# Side-chain swaps in a nanobody against a type-4 uracil-DNA glycosylase

The target is the type-4 uracil-DNA glycosylase of a Candidatus Bathyarchaeota archaeon.

Target sequence: MTEKLTKFKELNREIRGCRKCRLWLTRTHALPGEGNTSSKLILIAQAPGYTEDREGKMFIGPSGKKLDELFARVHIDREEIFMTNILRCMLPNYRRPRQDEINACTPYLDKEIELIHPKIIGTLGFVSARYIFKKYGIESELKFPYVCGKIFTVKDKKIIPLRHPAALLYNDSLQKEMIKNYGKLRKLLDSV

Starting nanobody, numbered sequentially like the target: QVQLVETGGGLVQAGGSLRLSCAASGRSIRNYVMAWFRQAPGTEREFVALISVGGETKYADSVKGRFVISRDNDKNMAYLQMNSLKSEDTAIYYCGALNLIDTDKYTESDVYNYWGQGTQVTVSS

The predicted pose of the binder on its target:
């Protein structure tokens, strides 16, 4: 417990000062993952948005509000889970991440996963799903969004790709589907 | 389009100080990396300093500890405070702005999108 908290403190210090890719030039804050470091569930999204970058806190912008609405509907509390990103720094002008940015930053995610040792990994959006499928050797063509809500079992872990909550900013008709699929997170949490 | 105009250059004795200003117009510099480069006759433009969107800085080794770059996004200005000037600091100083960060070569002049006309700094012994 004390050793784990010390390792997280050191990891977060490395993240906050990181200049391993070009994104430090346009960020305000590099954001470590947040939440319960003993969680059975890690949720992994793509990158901080403008609000998160400015304020230094995860999932507080428009997408974060949609995530909170989904959590309320499926009875998930942020405080029981750990939330993180593929990239710790905002992508300027909402551009897609470059592979070298992903390669430079995902060692931090790997350390978070090692320290938490979760039973369940949920991915929010295509970029995080692609990385996690590769990391765990899931041999499946990633047909996003058709894979969303499917549960993959790899050894002692359950992996569930999900639509990013930002999808609800654009298309309200997805709400019923997304509540159903996020509800599978609740069921997985209850079963472990 | 961003237009950049440098001011504050001039003649100064070795050991002295100057403050360069870079006034931007057309668009806010809030989302730009701002940088200073310099060029002595017969040489290529060389990196001096940059300041990131978030206010973090990087300096060429030759000026580290003597020069301070800063920005004021509300006034649309970038600045270069130059202290302990040496004769080798004599050059035309250019303010540059970089909007698209798809490169790790941000200390190379050819990746910058916009430039000012330059201001002469002459350091006499």
């Amino acid at each position: 417990m004390t050793e784990k908290l010390t390792k997280f403190k050191e990891l977060n210090r490395e993240i906050r000062g990181c200049r391993k890719c070009r994104l430090w030039l346009t960020r305000t804050h590099a954001l470590p993952g947040e939440g319960n470091t003993s969680s059975k569930l890690i949720l992994i999204a793509q990158a901080p948005g403008y609000t998160e970058d400015r304020e230094g806190k995860m999932f507080i912008g428009p997408s974060g509000k949609k995530l909170d609405e989904l959590f309320a509907r499926v009875h998930i509390d942020r405080e029981e889970i750990f939330m993180t990103n593929i990239l710790r720094c905002m992508l300027p002008n909402y551009r897609r991440p470059r592979q070298d940015e992903i390669n430079a930053c995902t060692p931090y995610l790997d350390k978070e996963i090692e320290l938490i040792h979760p039973k369940i990994i949920g991915t929010l959006g295509f970029v995080s799903a692609r990385y996690i499928f590769k990391k765990y050797g899931i041999e499946s063509e990633l047909k996003f969004p058709y894979v969303c809500g499917k549960i993959f079992t790899v050894k002692d872990k359950k992996i569930i790709p999900l639509r990013h909550p930002a999808a609800l900013l654009y298309n309200d008709s997805l709400q019923k589907e997304m509540i159903k699929n996020y509800g599978k997170l609740r069921k997985l949490l209850d079963s472990v | 389009q961003v237009q950049l105009v440098e001011t504050g250059g001039g003649l100064v004795q070795a050991g002295g100080s100057l403050r360069l200003s870079c006034a931007a117009s057309g668009r806010s510099i809030r989302n730009y990396v701002m940088a200073w480069f310099r060029q002595a006759p017969g040489t290529e433009r060389e990196f001096v300093a940059l300041i990131s969107v978030g206010g973090e800085t990087k300096y060429a080794d030759s000026v580290k500890g003597r020069f301070v770059i800063s920005r004021d996004n509300d006034k649309n200005m970038a600045y270069l405070q130059m202290n302990s000037l040496k004769s080798e600091d004599t050059a035309i100083y250019y303010c540059g702005a970089l909007n698209l960060i798809d490169t790790d070569k941000y200390t190379e002049s050819d990746v910058y999108n916009y430039w000012g006309q330059g201001t002469q700094v002459t350091v006499s012994s």

Every structure and binding effect described here is computed, and none is measured.

## 1. Gly54Asp

What Gly54Asp does, basically, is sharply reduce predicted binding. In the starting design, Gly54 of the binder's CDR2 loop forms a backbone-to-backbone hydrogen bond with target Arg27. The mutant has no reliable docked position. Glycine allows close approaches and unusual backbone angles, so adding a side chain may disturb this pairing. The starting design remains the parent sequence.

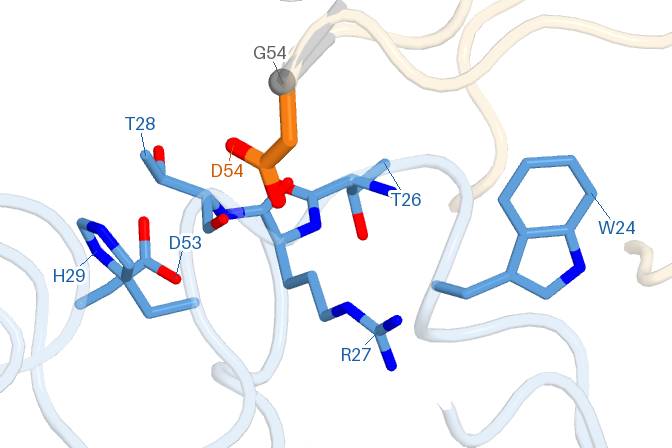
Gly54Asp overlaid on the parent's pose near target Trp24, Thr26 and Arg27, with the old residue gray, the new one orange and the target's residues blue. Throughout, dashed lines are the polar contacts of just the one model drawn; the description keeps to bonds found in a majority of the models.

## 2. Ile101Leu, Thr103Val and Asp104Ser

With Ile101Leu, Thr103Val and Asp104Ser in CDR3, the binder is predicted to bind more weakly than the parent sequence. In the parent, Ile101 rests against target Leu25 and Thr26, Thr103 grazes target Arg22, and Asp104 forms a salt bridge with that arginine. The mutant cannot be placed with confidence, and no single swap can be blamed. All three are dropped.

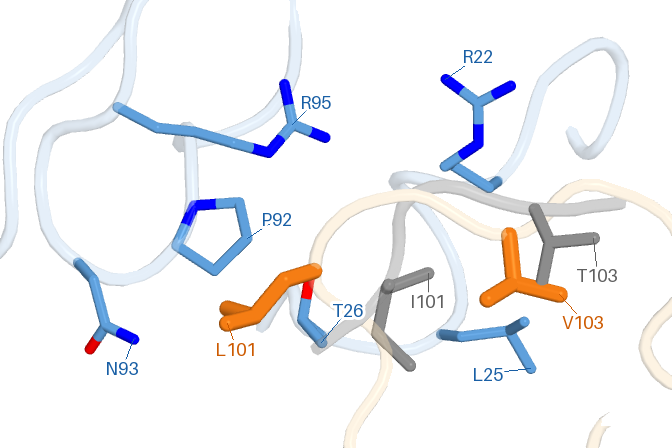
Ile101Leu and Thr103Val near target Arg22, Leu25 and Thr26.

## 3. Ser52Asp

Once Ser52Asp is made, the modelled interaction with the target is badly undermined. Ser52, in CDR2, nestles against target Trp24 and Leu25, whereas the aspartate version finds no dependable pose. A larger, charged group is probably hard to accommodate against these hydrophobic side chains. Serine stays.

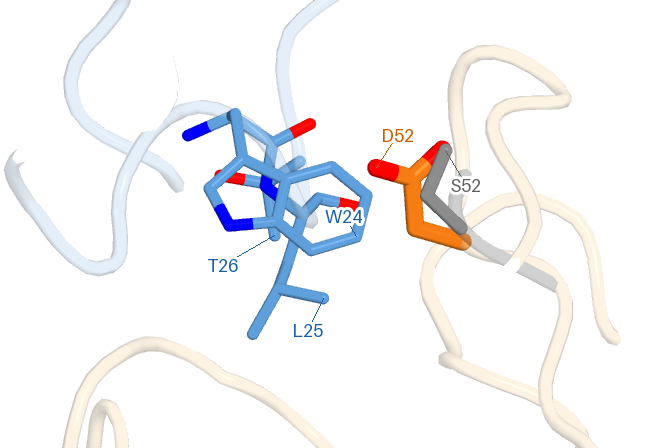
Ser52Asp superimposed on the parent's pose beside target Trp24, Leu25 and Thr26.

## 4. Tyr112Trp

Tyr112Trp on the binder: predicted binding is up on the parent sequence. Neither ring keeps steady contact with the target from this CDR3 position, and elsewhere the binder's Ile101 loses touch with target Thr26. The contacts do not explain the gain, though the bigger ring might help support the loop. Trp112 joins the parent sequence.

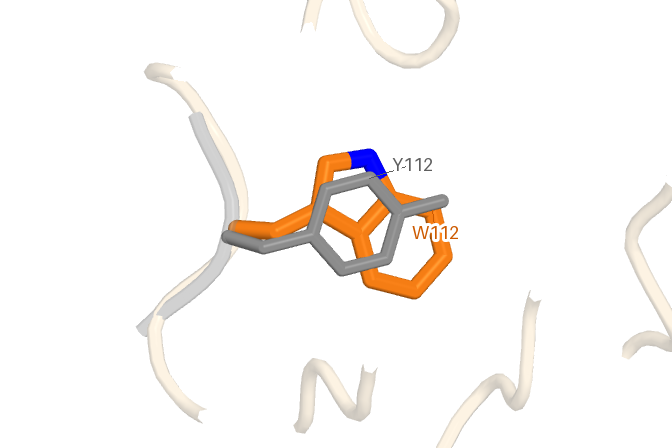
Tyr112Trp, with no target residue near enough to draw.

## 5. Val33Leu, Glu56Gln and Thr57Ala

What Val33Leu, Glu56Gln and Thr57Ala do together is greatly reduce expected binding. In the parent, Val33 of CDR1 touches target Leu25. In CDR2, Glu56 lies against target Trp24 and forms salt bridges with Arg19 and Arg27, while the backbone of Thr57 hydrogen-bonds to Arg19.

The mutant's placement is uncertain. Glutamine lacks the charge needed for salt bridges, making it a plausible culprit, but the other swaps could matter too. None is kept.

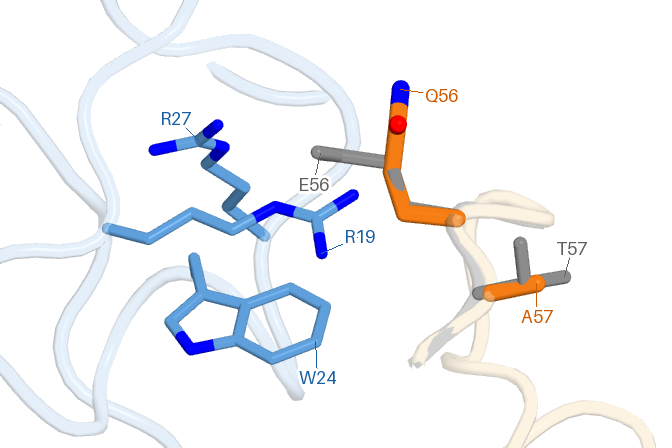
Glu56Gln and Thr57Ala overlaid on the parent's pose near target Arg19, Trp24 and Arg27.

## 6. Ser52Asn

The Ser52Asn mutant is computed to bind far more weakly than the parent sequence. Like serine, asparagine contacts target Trp24 and Leu25, and it adds a hydrogen bond to the Trp24 backbone. However, the binder shifts, and its Glu56 loses the salt bridge to target Arg19. Making room for the amide seems to cost more than the new bond repays, so the swap is discarded.

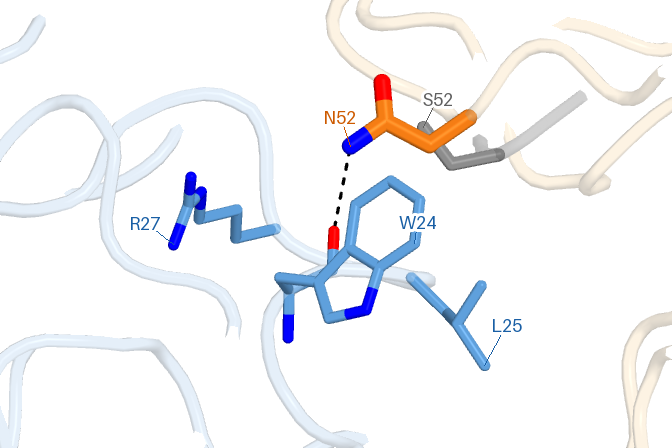
Ser52Asn beside target Trp24, Leu25 and Arg27.

## 7. Ser52Leu, Ile101Met and Asp104Lys

Once Ser52Leu, Ile101Met and Asp104Lys are made, the predicted interaction is severely weakened. The parent has Ser52 against target Trp24 and Leu25, and Asp104 paired with target Arg22. Its Ile101 leans on Arg22 and Leu25, with a backbone hydrogen bond to target Arg95.

No trustworthy pose emerges for the mutant. Leucine may crowd position 52 and lysine may repel Arg22, but these effects cannot be separated. The parent sequence stands.

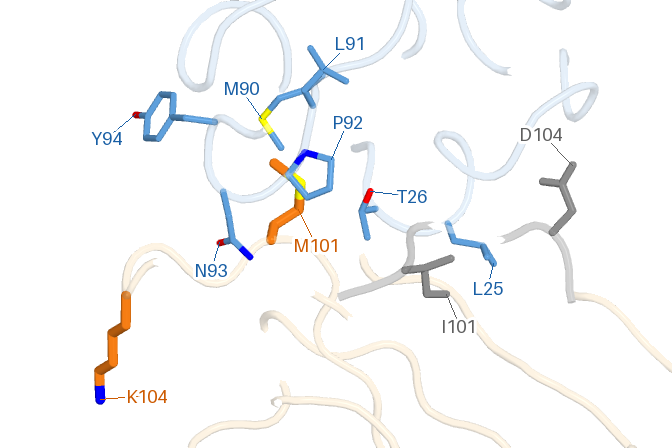
Ile101Met and Asp104Lys laid onto the parent's pose, with target Leu25, Thr26 and Asn93 among the residues drawn.

## 8. Ser52Gly

Ser52Gly on the binder: predicted binding is far below that of the parent sequence. The side chain that met target Trp24 and Leu25 is gone, and the docking becomes unreliable. Crowding cannot explain this, since glycine is smaller. Serine probably fills a small space and helps hold the loop's shape, and it is retained.

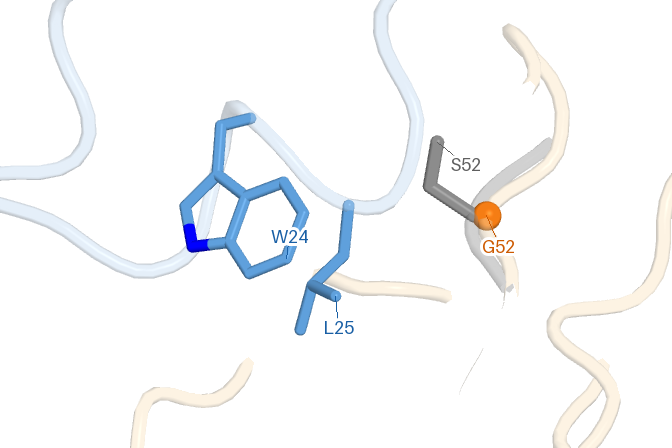
Ser52Gly superimposed on the parent's pose next to target Trp24 and Leu25.

## 9. Ser52Tyr

What Ser52Tyr does, basically, is cut modelled binding drastically. An aromatic ring might seem a natural partner for target Trp24 and Leu25, but serine's contacts with them give way to no credible pose. The ring is likely too bulky for the space, and the swap is set aside.

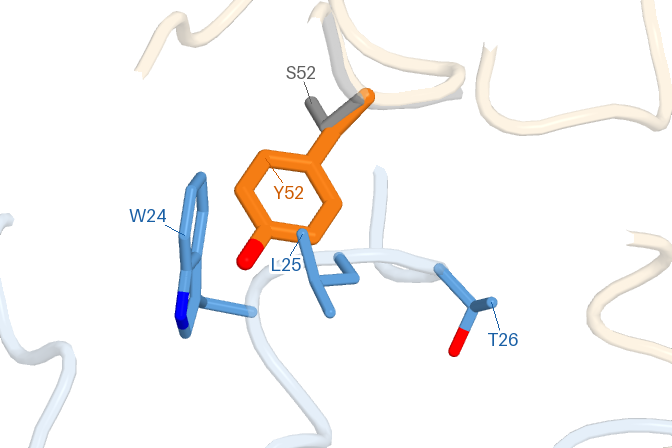
Ser52Tyr overlaid on the parent's pose beside target Trp24, Leu25 and Thr26.

## 10. Ser52Val

With Ser52Val, the binder is expected to bind much more weakly than the parent sequence. Valine is compact and hydrophobic, yet in serine's place against target Trp24 and Leu25 it leaves the pose in doubt. Taken together, the swaps here suggest that the site needs serine's size, its hydroxyl, or both. Ser52 remains.

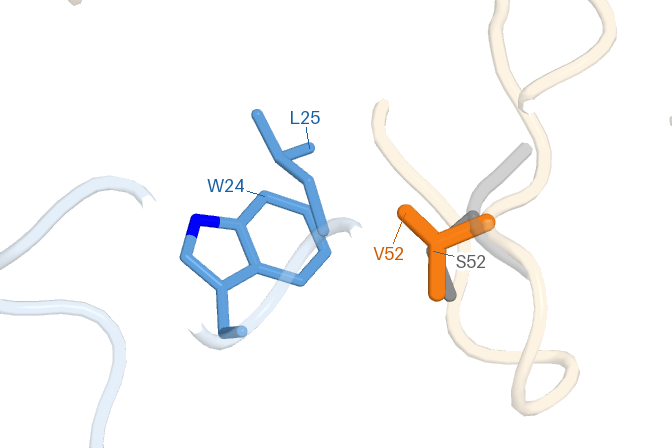
Ser52Val next to target Trp24 and Leu25.

## 11. Asp104Pro

Once Asp104Pro is made, the computed interaction is heavily undermined. Asp104 forms a salt bridge with target Arg22, although it also sits near the like-charged target Asp100. Proline only brushes Arg22. It has no polar side chain or backbone NH, and it restricts the loop's shape, any of which could account for the loss. The swap is dropped.

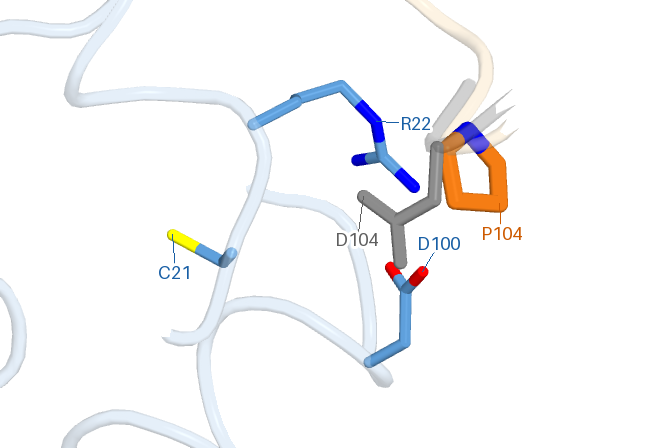
Asp104Pro near target Cys21, Arg22 and Asp100.

## 12. Lys105Arg

Lys105Arg on the binder: predicted binding is about level with the parent sequence. Neither side chain makes lasting contact with the target from this CDR3 position. Exchanging one positive residue for another here would be expected to matter little, and lysine stays.

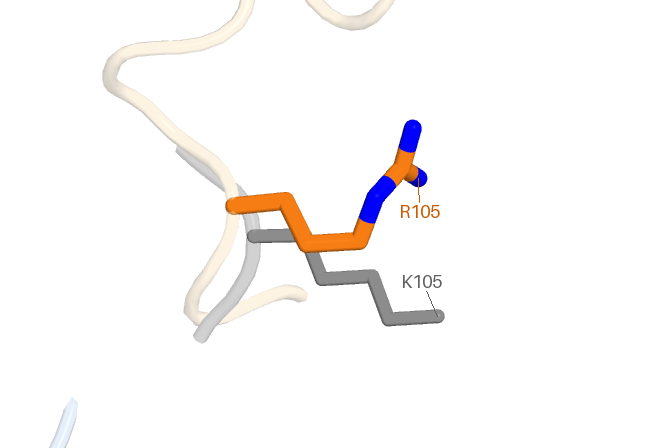
Lys105Arg, with no target residue close enough to show.

## 13. Asp104Asn

What Asp104Asn does, basically, is boost predicted binding. The salt bridge to target Arg22 goes, but asparagine lies against that arginine and hydrogen-bonds to its backbone. The like-charge pairing with target Asp100 disappears, and the binder's Tyr106 gains a hydrogen bond to target Trp24.

Unlike proline, the neutral amide appears to relieve the repulsion while keeping a polar hold on Arg22. Asn104 enters the parent sequence.

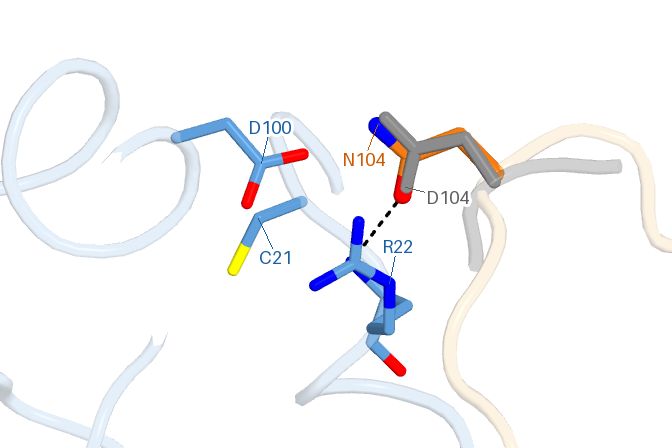
Asp104Asn near target Cys21, Arg22 and Asp100.

## 14. Lys58Leu, Asp102Thr and Lys105Glu

Carrying Lys58Leu, Asp102Thr and Lys105Glu, the binder is modelled to bind more weakly than the parent sequence. In CDR2, Lys58 rested on target Trp24, whereas leucine only skims Trp24 and Arg19. The binder's Leu50 also loses contact with Trp24.

In CDR3, Thr102 touches target Arg98 but cannot reproduce aspartate's salt bridge, and position 105 still has no steady partner. Either the lost charge pair or the looser fit around Trp24 could be responsible. The set is not kept.

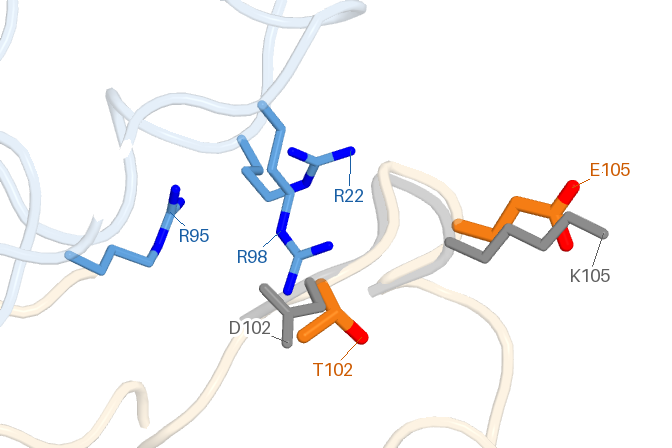
Asp102Thr and Lys105Glu with target Arg22, Arg95 and Arg98.

## 15. Lys58Leu, Leu100Asn and Ile101Val

Once Lys58Leu, Leu100Asn and Ile101Val are made, the predicted interaction is strengthened. This time Leu58 preserves lysine's contact with target Trp24. In CDR3, Leu100 hardly reached target Asn93, but asparagine hydrogen-bonds to it. Val101 keeps isoleucine's contacts with target Arg22 and Leu25 and also meets Thr26. One possible cost is that the binder's Asp102 now lies near the negative target Glu101.

A polar partner for Asn93 and a snugger fit at position 101 may both help, though neither is tested alone. All three swaps pass into the parent sequence.

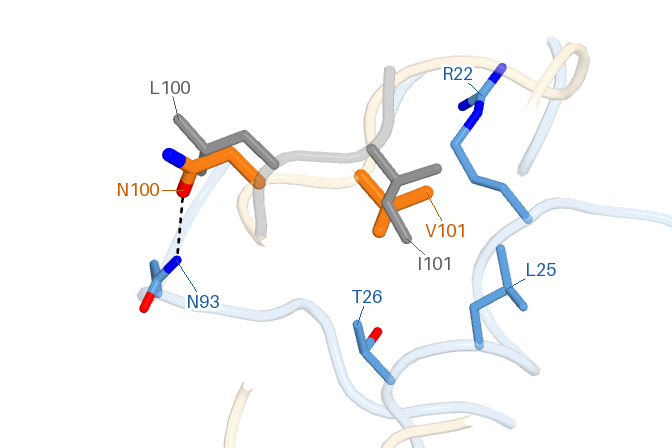
Ile101Val and Leu100Asn near target Arg22, Leu25, Thr26 and Asn93.

## 16. Asp110Ser

Asp110Ser on the binder: expected binding is essentially flat against the parent sequence. This CDR3 position has no persistent target contact with either residue, which probably explains why removing the charge matters so little. Aspartate is retained.

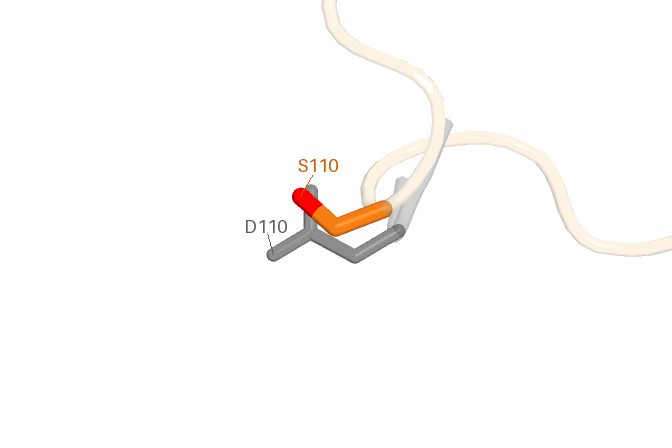
Asp110Ser, with no target residue within drawing range.

## What the predictions favor for this target

The best design is mutant 15, which carries Lys58Leu, Leu100Asn, Ile101Val, Asp104Asn and Tyr112Trp. It is predicted to bind far better than the starting nanobody, with a confidently modelled interface.

Final sequence: QVQLVETGGGLVQAGGSLRLSCAASGRSIRNYVMAWFRQAPGTEREFVALISVGGETLYADSVKGRFVISRDNDKNMAYLQMNSLKSEDTAIYYCGALNNVDTNKYTESDVWNYWGQGTQVTVSS

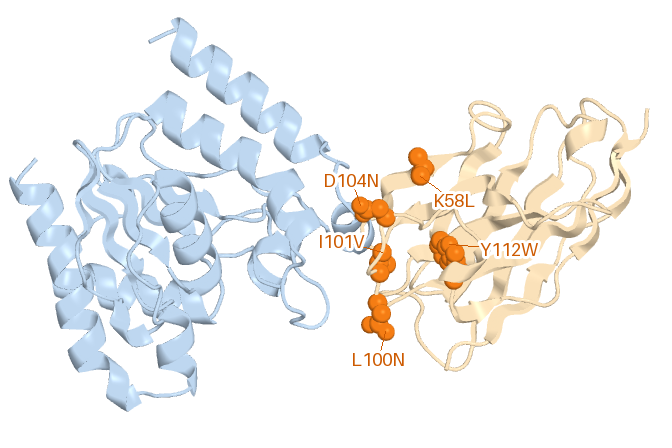
The whole final complex, with the target pale blue, the binder pale orange and the side chains that differ from the start as orange spheres.

The interface centers on the target's helical Trp24 and Leu25. The predictions favor a largely hydrophobic surround, supplied by the binder's Val33, Leu50, Leu58, Val101 and Tyr106, with serine specifically at position 52. Next to it, the backbones of binder Val53 and Gly54 pair with those of target Leu25 and Arg27, and glycine suits position 54.

Around this core, the favored design keeps acidic Glu56 facing target Arg19 and Arg27, and Asp102 facing Arg98, although neither is tested alone. Neutral amides suit two other sites: Asn104 against target Arg22 and, less certainly, Asn100 against target Asn93. Tryptophan is favored at binder position 112 for reasons the contacts leave open, while the single swaps at 105 and 110 make little difference.

The predictions argue against replacing Ser52 with anything larger or smaller, putting aspartate at 54, or putting proline at 104. They also caution against matching every target arginine with an acid, because at Arg22, with target Asp100 close by, a neutral hydrogen-bonding side chain fares better.